The target is the UPF0336 protein CMM_2793 from Clavibacter michiganensis subsp. michiganensis.

Target sequence: MPVNPELQGRVLPAAAPYLVGREKVREFARAVGATHPVHLDPEAARAAGHADVVAPSTFPVVLQAMTVTQLLAEPDTGIDYSRVVHGEQAFTYTRPVVAGDELTATLTVTKVATLGGNAMVTAESAMVDGSGAHVVTAVSTLVVRGDDA

Starting minibinder sequence: GPVYFVYQKVEGPDRLTFRVLLLSEGGDPDDPDVTEEEIDALFAIRDRILREATDDESAVRVAREIQEEYTPPGASPEEKQYLLFFILVMYPRR

In silico complex, binder last:
């Protein structure tokens, strides 16, 4: 089943709000090798001017994964996740994510393209805080391998 | 031709962007079109991870081997950390 070109321009419903937990930030930081004390120790983070531990710059992938799961659950996408690789990943920050933030992510499919039997789906997930202010946008390109030739 | 992970950190007046992609040697990171060569390399990396990364230890080992193979010479510690992140969390595993 080919990837549905009508996905381009589609905006998904906002994902459920996500509360950024201190322990999740710490676990993520250890897993990715982000050992700076601001990611692990609330006192160090406060000394650096933050309300609580600072999530590593790659942490929004956690919320992006929630929104990609939403996309894959849409009917008739033609996206077989077993055939997917991520081609590009970007994070664009207005401010850092800190423990205690409650973030809402909304995914838009900004591009659907084909090359050589593969489809490229660009997913842009914008994340806002409880006041509606932008915090970070995660952009990923999903490369979907077509049926075997 | 050879492909490499490219890391970019772009500081604007209101925004800070971190970006990782796989790019053919001599490619333009600002060109929106991915090449077939880059796609082939992405799937080769994915297939290697799926084949070889069967537990946490082997996943880290494979990710570091891929990082060494696909990181351009002279990459900073920050670039290396971001590239390792991309390999570990953005490619599917069993």
């Amino acid at each position: 089943m080919p990837v549905n070109p009508e996905l381009q321009g589609r905006v998904l419903p906002a994902a459920a709000p996500y509360l950024v937990g201190r322990e999740k930030v710490r676990e993520f930081a250890r897993a990715v090798g982000a050992t700076h004390p601001v990611h692990l120790d609330p006192e160090a983070a406060r000394a650096a001017g933050h309300a609580d531990v600072v999530a590593p710059s790659t942490f929004p992938v956690v919320l992006q994964a929630m929104t990609v799961t939403q996309l894959l659950a849409e009917p008739d996408t033609g996206i077989d996740y077993s055939r997917v690789v991520h081609g590009e990943q970007a994070f664009t920050y207005t401010r850092p994510v800190v423990a205690g933030d409650e973030l809402t992510a909304t995914l838009t499919v900004t591009k659907v393209a084909t090359l050589g039997g593969n489809a490229m789906v660009t997913a842009e997930s914008a994340m806002v805080d409880g006041s509606g202010a932008h915090v970070v946008t995660a952009v990923s390109t999903l490369v979907v391998r077509g049926d075997d030739a | 031709g050879p492909v490499y992970f490219v890391y970019q950190k772009v500081e604007g007046p209101d925004r800070l962007t971190f970006r990782v992609l796989l790019l053919s040697e001599g490619g333009d990171p600002d060109d929106p079109d991915v090449t077939e060569e880059e796609i082939d390399a992405l799937f080769a990396i994915r297939d290697r991870i799926l084949r070889e990364a069967t537990d946490d230890e082997s996943a880290v080992r494979v990710a570091r081997e891929i990082q060494e193979e696909y990181t351009p010479p002279g990459a900073s510690p920050e670039e290396k950390q971001y590239l390792l992140f991309f390999i570990l969390v953005m490619y599917p595993r069993r």

Every structure and binding outcome described here is a computational prediction, not a measurement.

Is R15H+R19Y+F43M+Y91L in the binder predicted to be favourable or unfavourable for binding?

Result: Strongly unfavourable, so the starting design stays. Originally, binder R15 hydrogen-bonds to target T94, R19 forms a salt bridge with target E88, and F43 and Y91 both rest against target V85. Removing charges and shrinking the two aromatic residues may undermine several patches together, but the mutant cannot be placed reliably on the target, and no single substitution can be blamed.

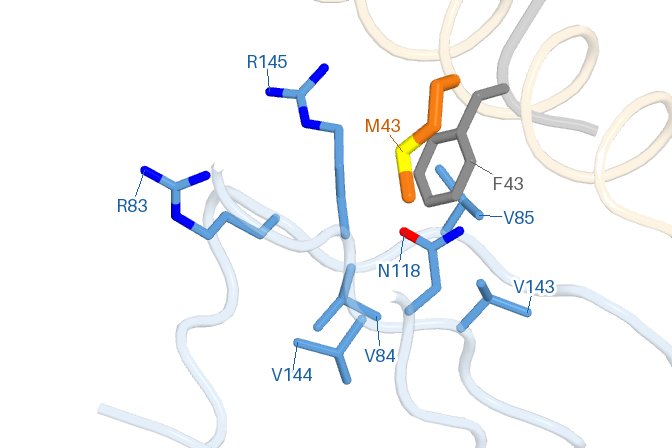
Binder F43M near target V85, V143 and R145, with the old side chain gray, the new one orange and target residues blue. These views use one predicted model apiece and draw its polar contacts as dashes; a bond that most other predictions lack is treated as absent in the text.

How would you describe the predicted impact of L16E on binding?

Result: Negligible, most likely, and L16 is retained. Either residue in this binder strand makes a backbone hydrogen bond with target Y93. That bond needs no particular side chain, which probably explains the tolerance.

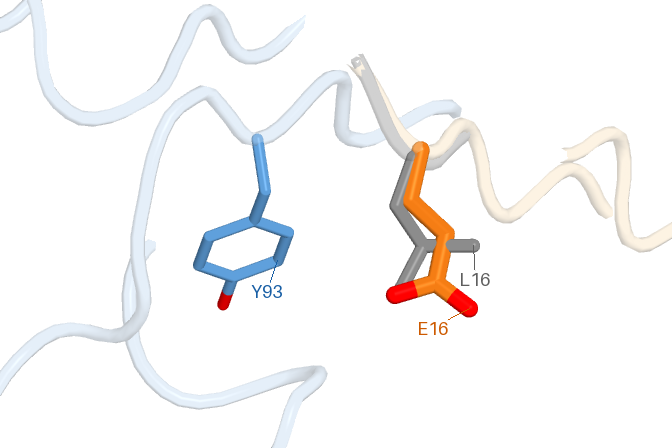
Binder L16E beside target Y93.

Is F18R+F85M expected to make this a better binder?

Result: Yes, and it becomes the best design so far. Binder R18 keeps the backbone bond to target F91 but loses the ring's contact with target Y93. In the third helix, M85 still meets target T58, V61 and F91, while exchanging target F28 for Q89. Flexible methionine may fit this largely nonpolar patch well, though neither substitution is tested alone.

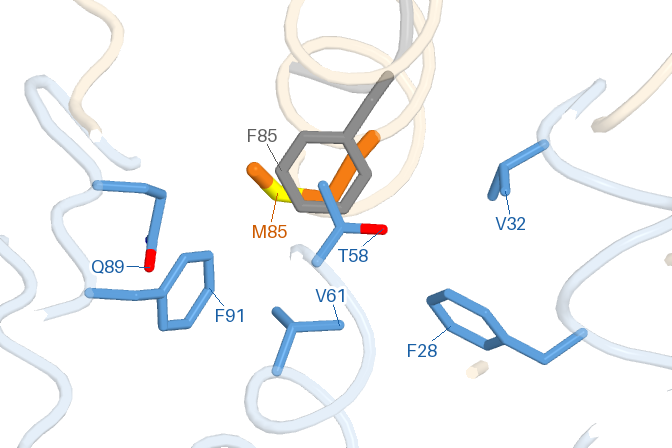
Binder F85M among target F28, T58, V61, Q89 and F91.

Is the modelled effect of R93M on affinity enhancing, neutral or detrimental?

Result: Slightly enhancing, and it is carried forward. Neither arginine nor methionine at this binder position holds a steady contact with the target, so direct contacts do not explain the gain.

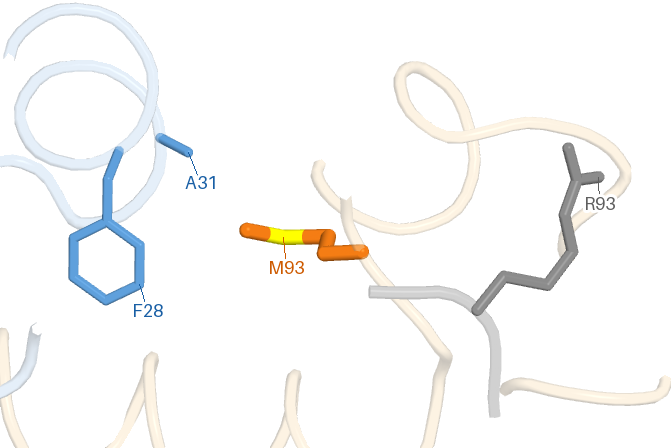
Binder R93M with target F28 and A31, the old binder overlaid on the new pose.

Does L84S+V89Q look favourable or unfavourable for predicted binding?

Result: Neither; it looks neutral and is set aside. The small binder S84 gives up most of leucine's contact with target V32. Binder Q89 stays against target V61 and H86 and adds a hydrogen bond to the target's own Q89. The loss and gain may offset each other.

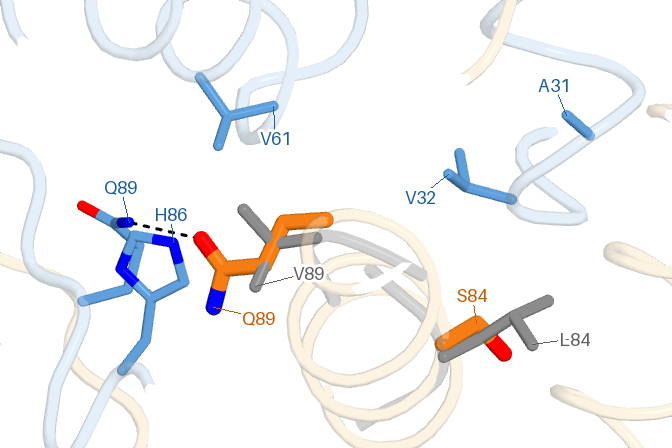
Binder L84S+V89Q near target V32, V61, H86 and Q89.

What impact is R15G+P32D predicted to have on binding?

Result: Probably very little, and neither is adopted here. Glycine removes binder R15's hydrogen bond to target T94 and most of its packing, while D32, in another loop, gains a salt bridge with target K111. One polar link may simply stand in for another.

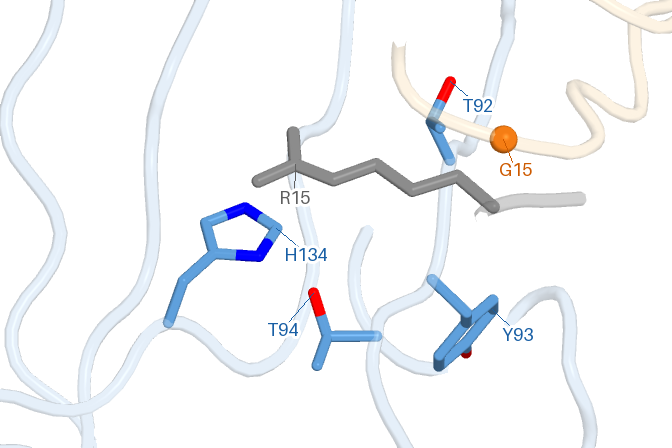
Binder R15G near target T92, T94 and H134.

Does Q81E improve the binder's computed binding?

Result: No, it is about the same, so the binder keeps Q81. Both side chains lie against target V32 and T58 and hydrogen-bond to the latter. Glutamate adds a bond to that threonine's backbone, but the cost of partly burying a charge may cancel the benefit.

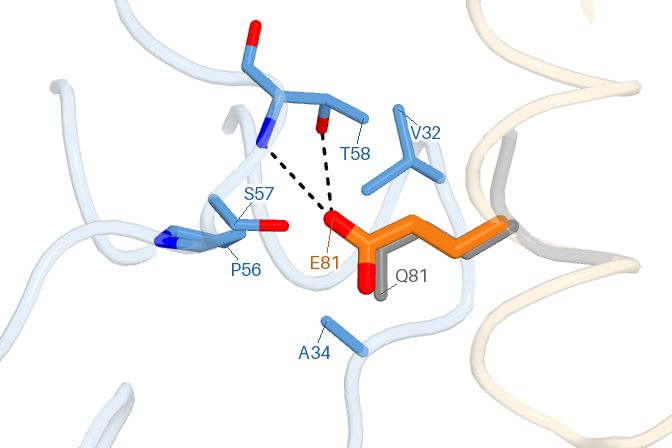
Binder Q81E beside target V32 and T58.

Would you classify R18Y+P32D+D40S+M85F as enhancing, neutral or detrimental for predicted affinity?

Result: Neutral, and the mutant is dropped. Binder Y18 adds packing with target Y93, and D32 pairs with target K111. S40 loses the salt bridge to target R145, but binder D47 picks one up. F85 touches the same target residues as M85, so the interface seems mostly to trade equivalent contacts.

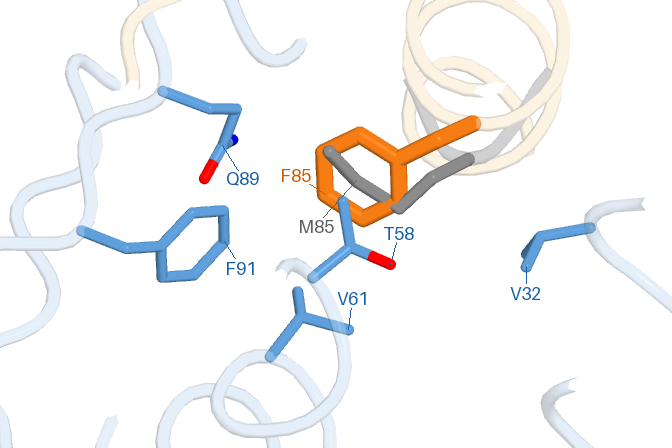
Binder M85F among target T58, V61, Q89 and F91.

Is Y82S+R94Y expected to be favourable or unfavourable for binding?

Result: Unfavourable, so it is not kept. Binder Y82 hydrogen-bonds to target S57 and fits against target S57, T58 and F91, whereas serine only grazes the first two. Y94 gains a contact with target A31. Losing the ring at binder position 82 is a plausible cause, although the pair does not isolate it.

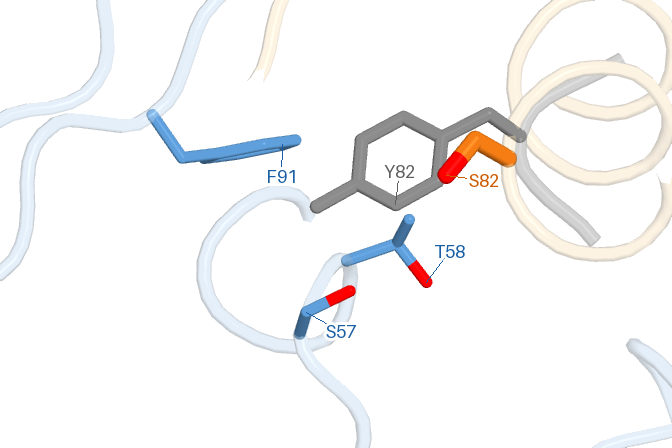
Binder Y82S beside target S57, T58 and F91.

How would you describe the modelled impact of L21Q+Y82W on binding?

Result: Slightly negative, most likely, and the best design so far stands. Binder Q21 touches target E88 as leucine does. W82 preserves the packing and a hydrogen bond to target S57, but loses the bond to that residue's backbone. The salt bridge from binder R19 to target E88 also disappears, and either loss could contribute.

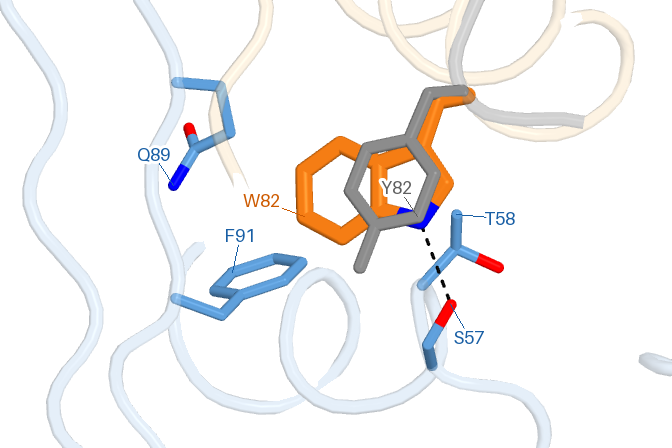
Binder Y82W near target S57, T58, Q89 and F91.

Is L21R+Q81E+V89A+P92L predicted to give a better binder?

Result: Yes, and all four are carried forward. Binder R21 lies against the oppositely charged target E88, and E81 keeps glutamine's contacts. A89 largely withdraws from target V61 and H86, while L92 just reaches target V61 and A65. Nearby, binder L88 gains contact with target A31, and M93 with target Q64. Replacing proline may let the helix end settle against the target, but only Q81E has been tried alone, and it looks neutral.

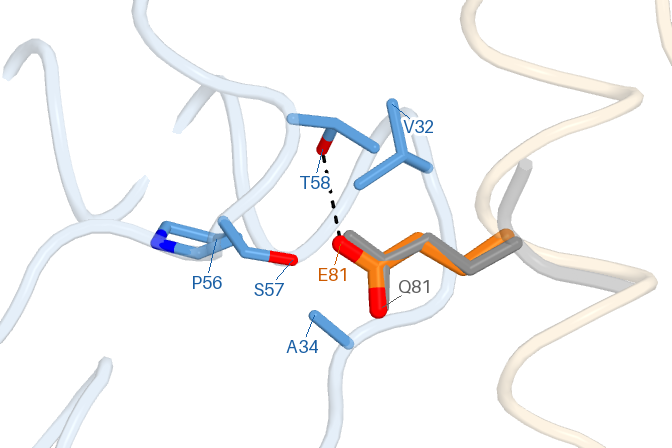
Binder Q81E with target V32, A34, S57 and T58.

Is the computed effect of V34F+L84A on affinity enhancing, neutral or detrimental?

Result: Neutral, so both are left out. Binder F34 keeps valine's contact with target M120 and swaps target L115 for G87 and V143. A84 still reaches target V32. Nonpolar contact survives at both sites, which may be why the size changes matter little.

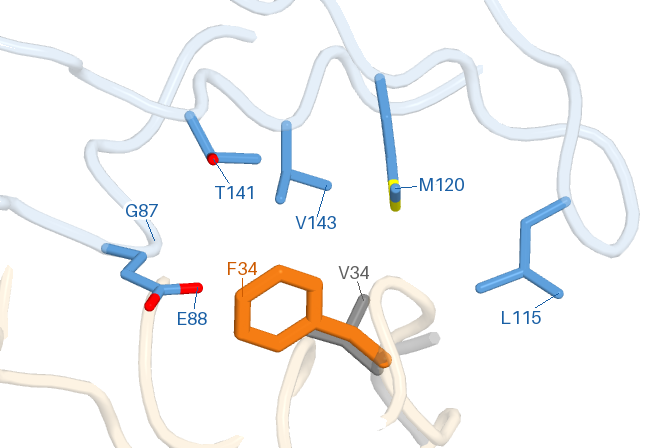
Binder V34F among target G87, L115, M120 and V143.

Do the predictions make E36L+R64E favourable or unfavourable for binding?

Result: Unfavourable, and the mutant is discarded. Binder E36 hydrogen-bonds to target N118, and R64 to the backbone of target R30. Both bonds vanish, as leucine has no polar side-chain group and glutamate cannot replace arginine as a donor. Either loss could account for the decline.

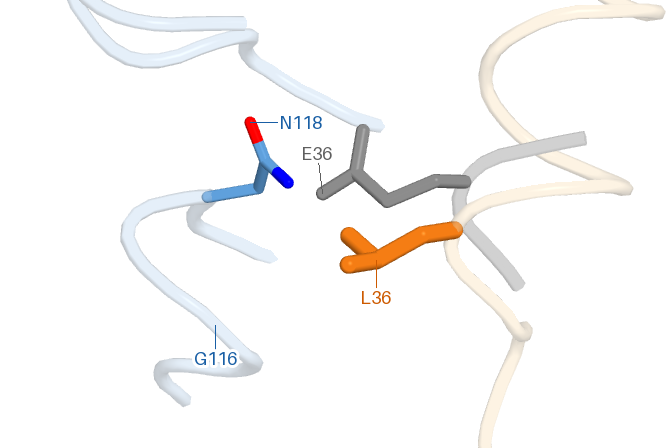
Binder E36L beside target G116 and N118.

What impact would you expect I39S to have on binding?

Result: A negligible one is predicted, and I39 stays. This residue in the binder's first helix exchanges nonpolar contact with target V143 for a hydrogen bond to target R145. The site appears to accept either kind of chemistry.

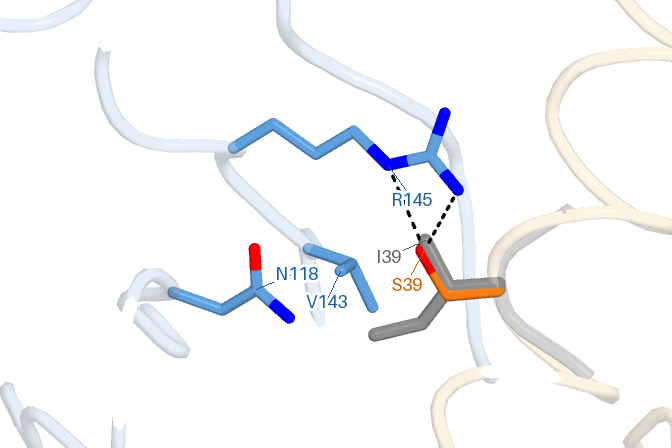
Binder I39S near target N118, V143 and R145.

Does R15G+D56F make this a better binder in the predictions?

Result: Yes, slightly, and it becomes the best design so far. Binder G15 again gives up the hydrogen bond to target T94. In the second helix, D56 has no lasting target contact, whereas F56 lies against target E27 and A31. Replacing an acid near a target glutamate with a ring that adds packing could help, though D56F is not tested alone.

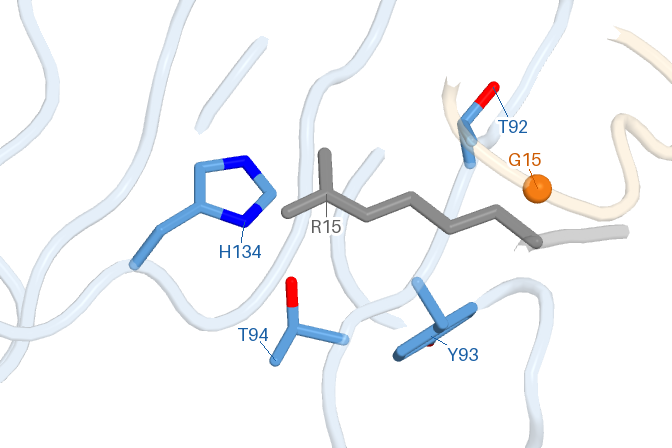
Binder R15G with target T92, Y93 and T94.

How would you classify F86A for modelled affinity: enhancing, neutral or detrimental?

Result: Neutral, and F86 is retained. The binder's ring spans target H86, G87, E88 and Q89, while alanine only brushes the histidine. New contacts elsewhere, including a salt bridge from binder E36 to target R145, may compensate. A residue with broad contacts is not necessarily essential.

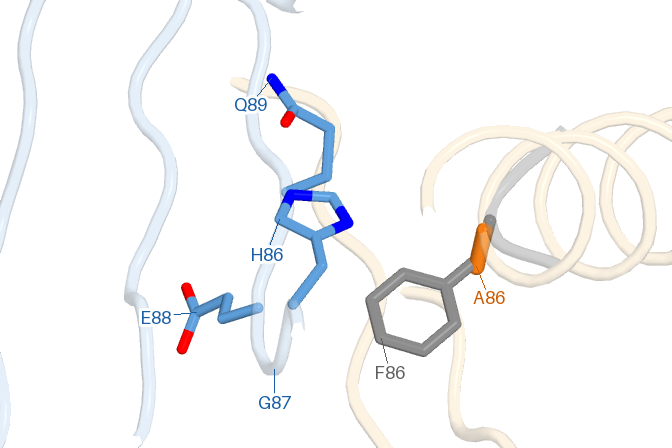
Binder F86A alongside target H86, G87, E88 and Q89.

The best design overall carries R15G+F18R+L21R+D56F+Q81E+F85M+V89A+P92L+R93M. It ranks far above the start for predicted binding, and its interface is modelled with confidence.

Final sequence: GPVYFVYQKVEGPDGLTRRVRLLSEGGDPDDPDVTEEEIDALFAIRDRILREATDFESAVRVAREIQEEYTPPGASPEEKEYLLMFILAMYLMR

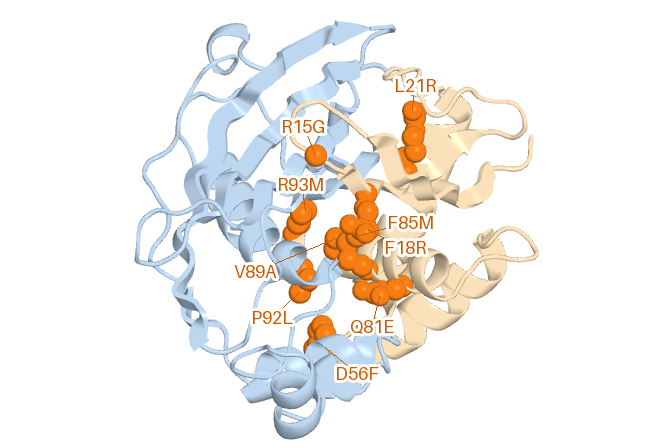
The whole final complex, with the target pale blue, the binder pale orange and side chains that differ from the start as orange spheres.

The predictions favour a binder that pairs a strand with the target's own, through backbone bonds from binder positions 18 and 20 to target F91 and Q89. Along that strand, binder T17 hydrogen-bonds to target T92, and arginines at 19 and 21 face the acidic target E88.

Around this pairing, the favoured design supplies nonpolar side chains: binder M85 against target T58, V61 and F91; L42, F43 and M90 around target V85; F56 and V60 over target A31; and M93 against target Q64, A65 and V68. At binder position 82, tyrosine offers both a ring for target F91 and a hydroxyl for target S57. Polar links complete the site, with acidic binder E36 and D40 meeting target N118 and R145, and binder R46 and R64 donating hydrogen bonds to the target backbone.

Binder positions 16, 39, 81 and 86 each tolerate the single substitution tried. The predictions argue against serine or tryptophan at 82, against removing the hydrogen bonds at 36 and 64 together, and against jointly replacing the arginines at 15 and 19 and the rings at 43 and 91. Each of these cautions comes from a combined mutant, so the share of any one residue remains uncertain.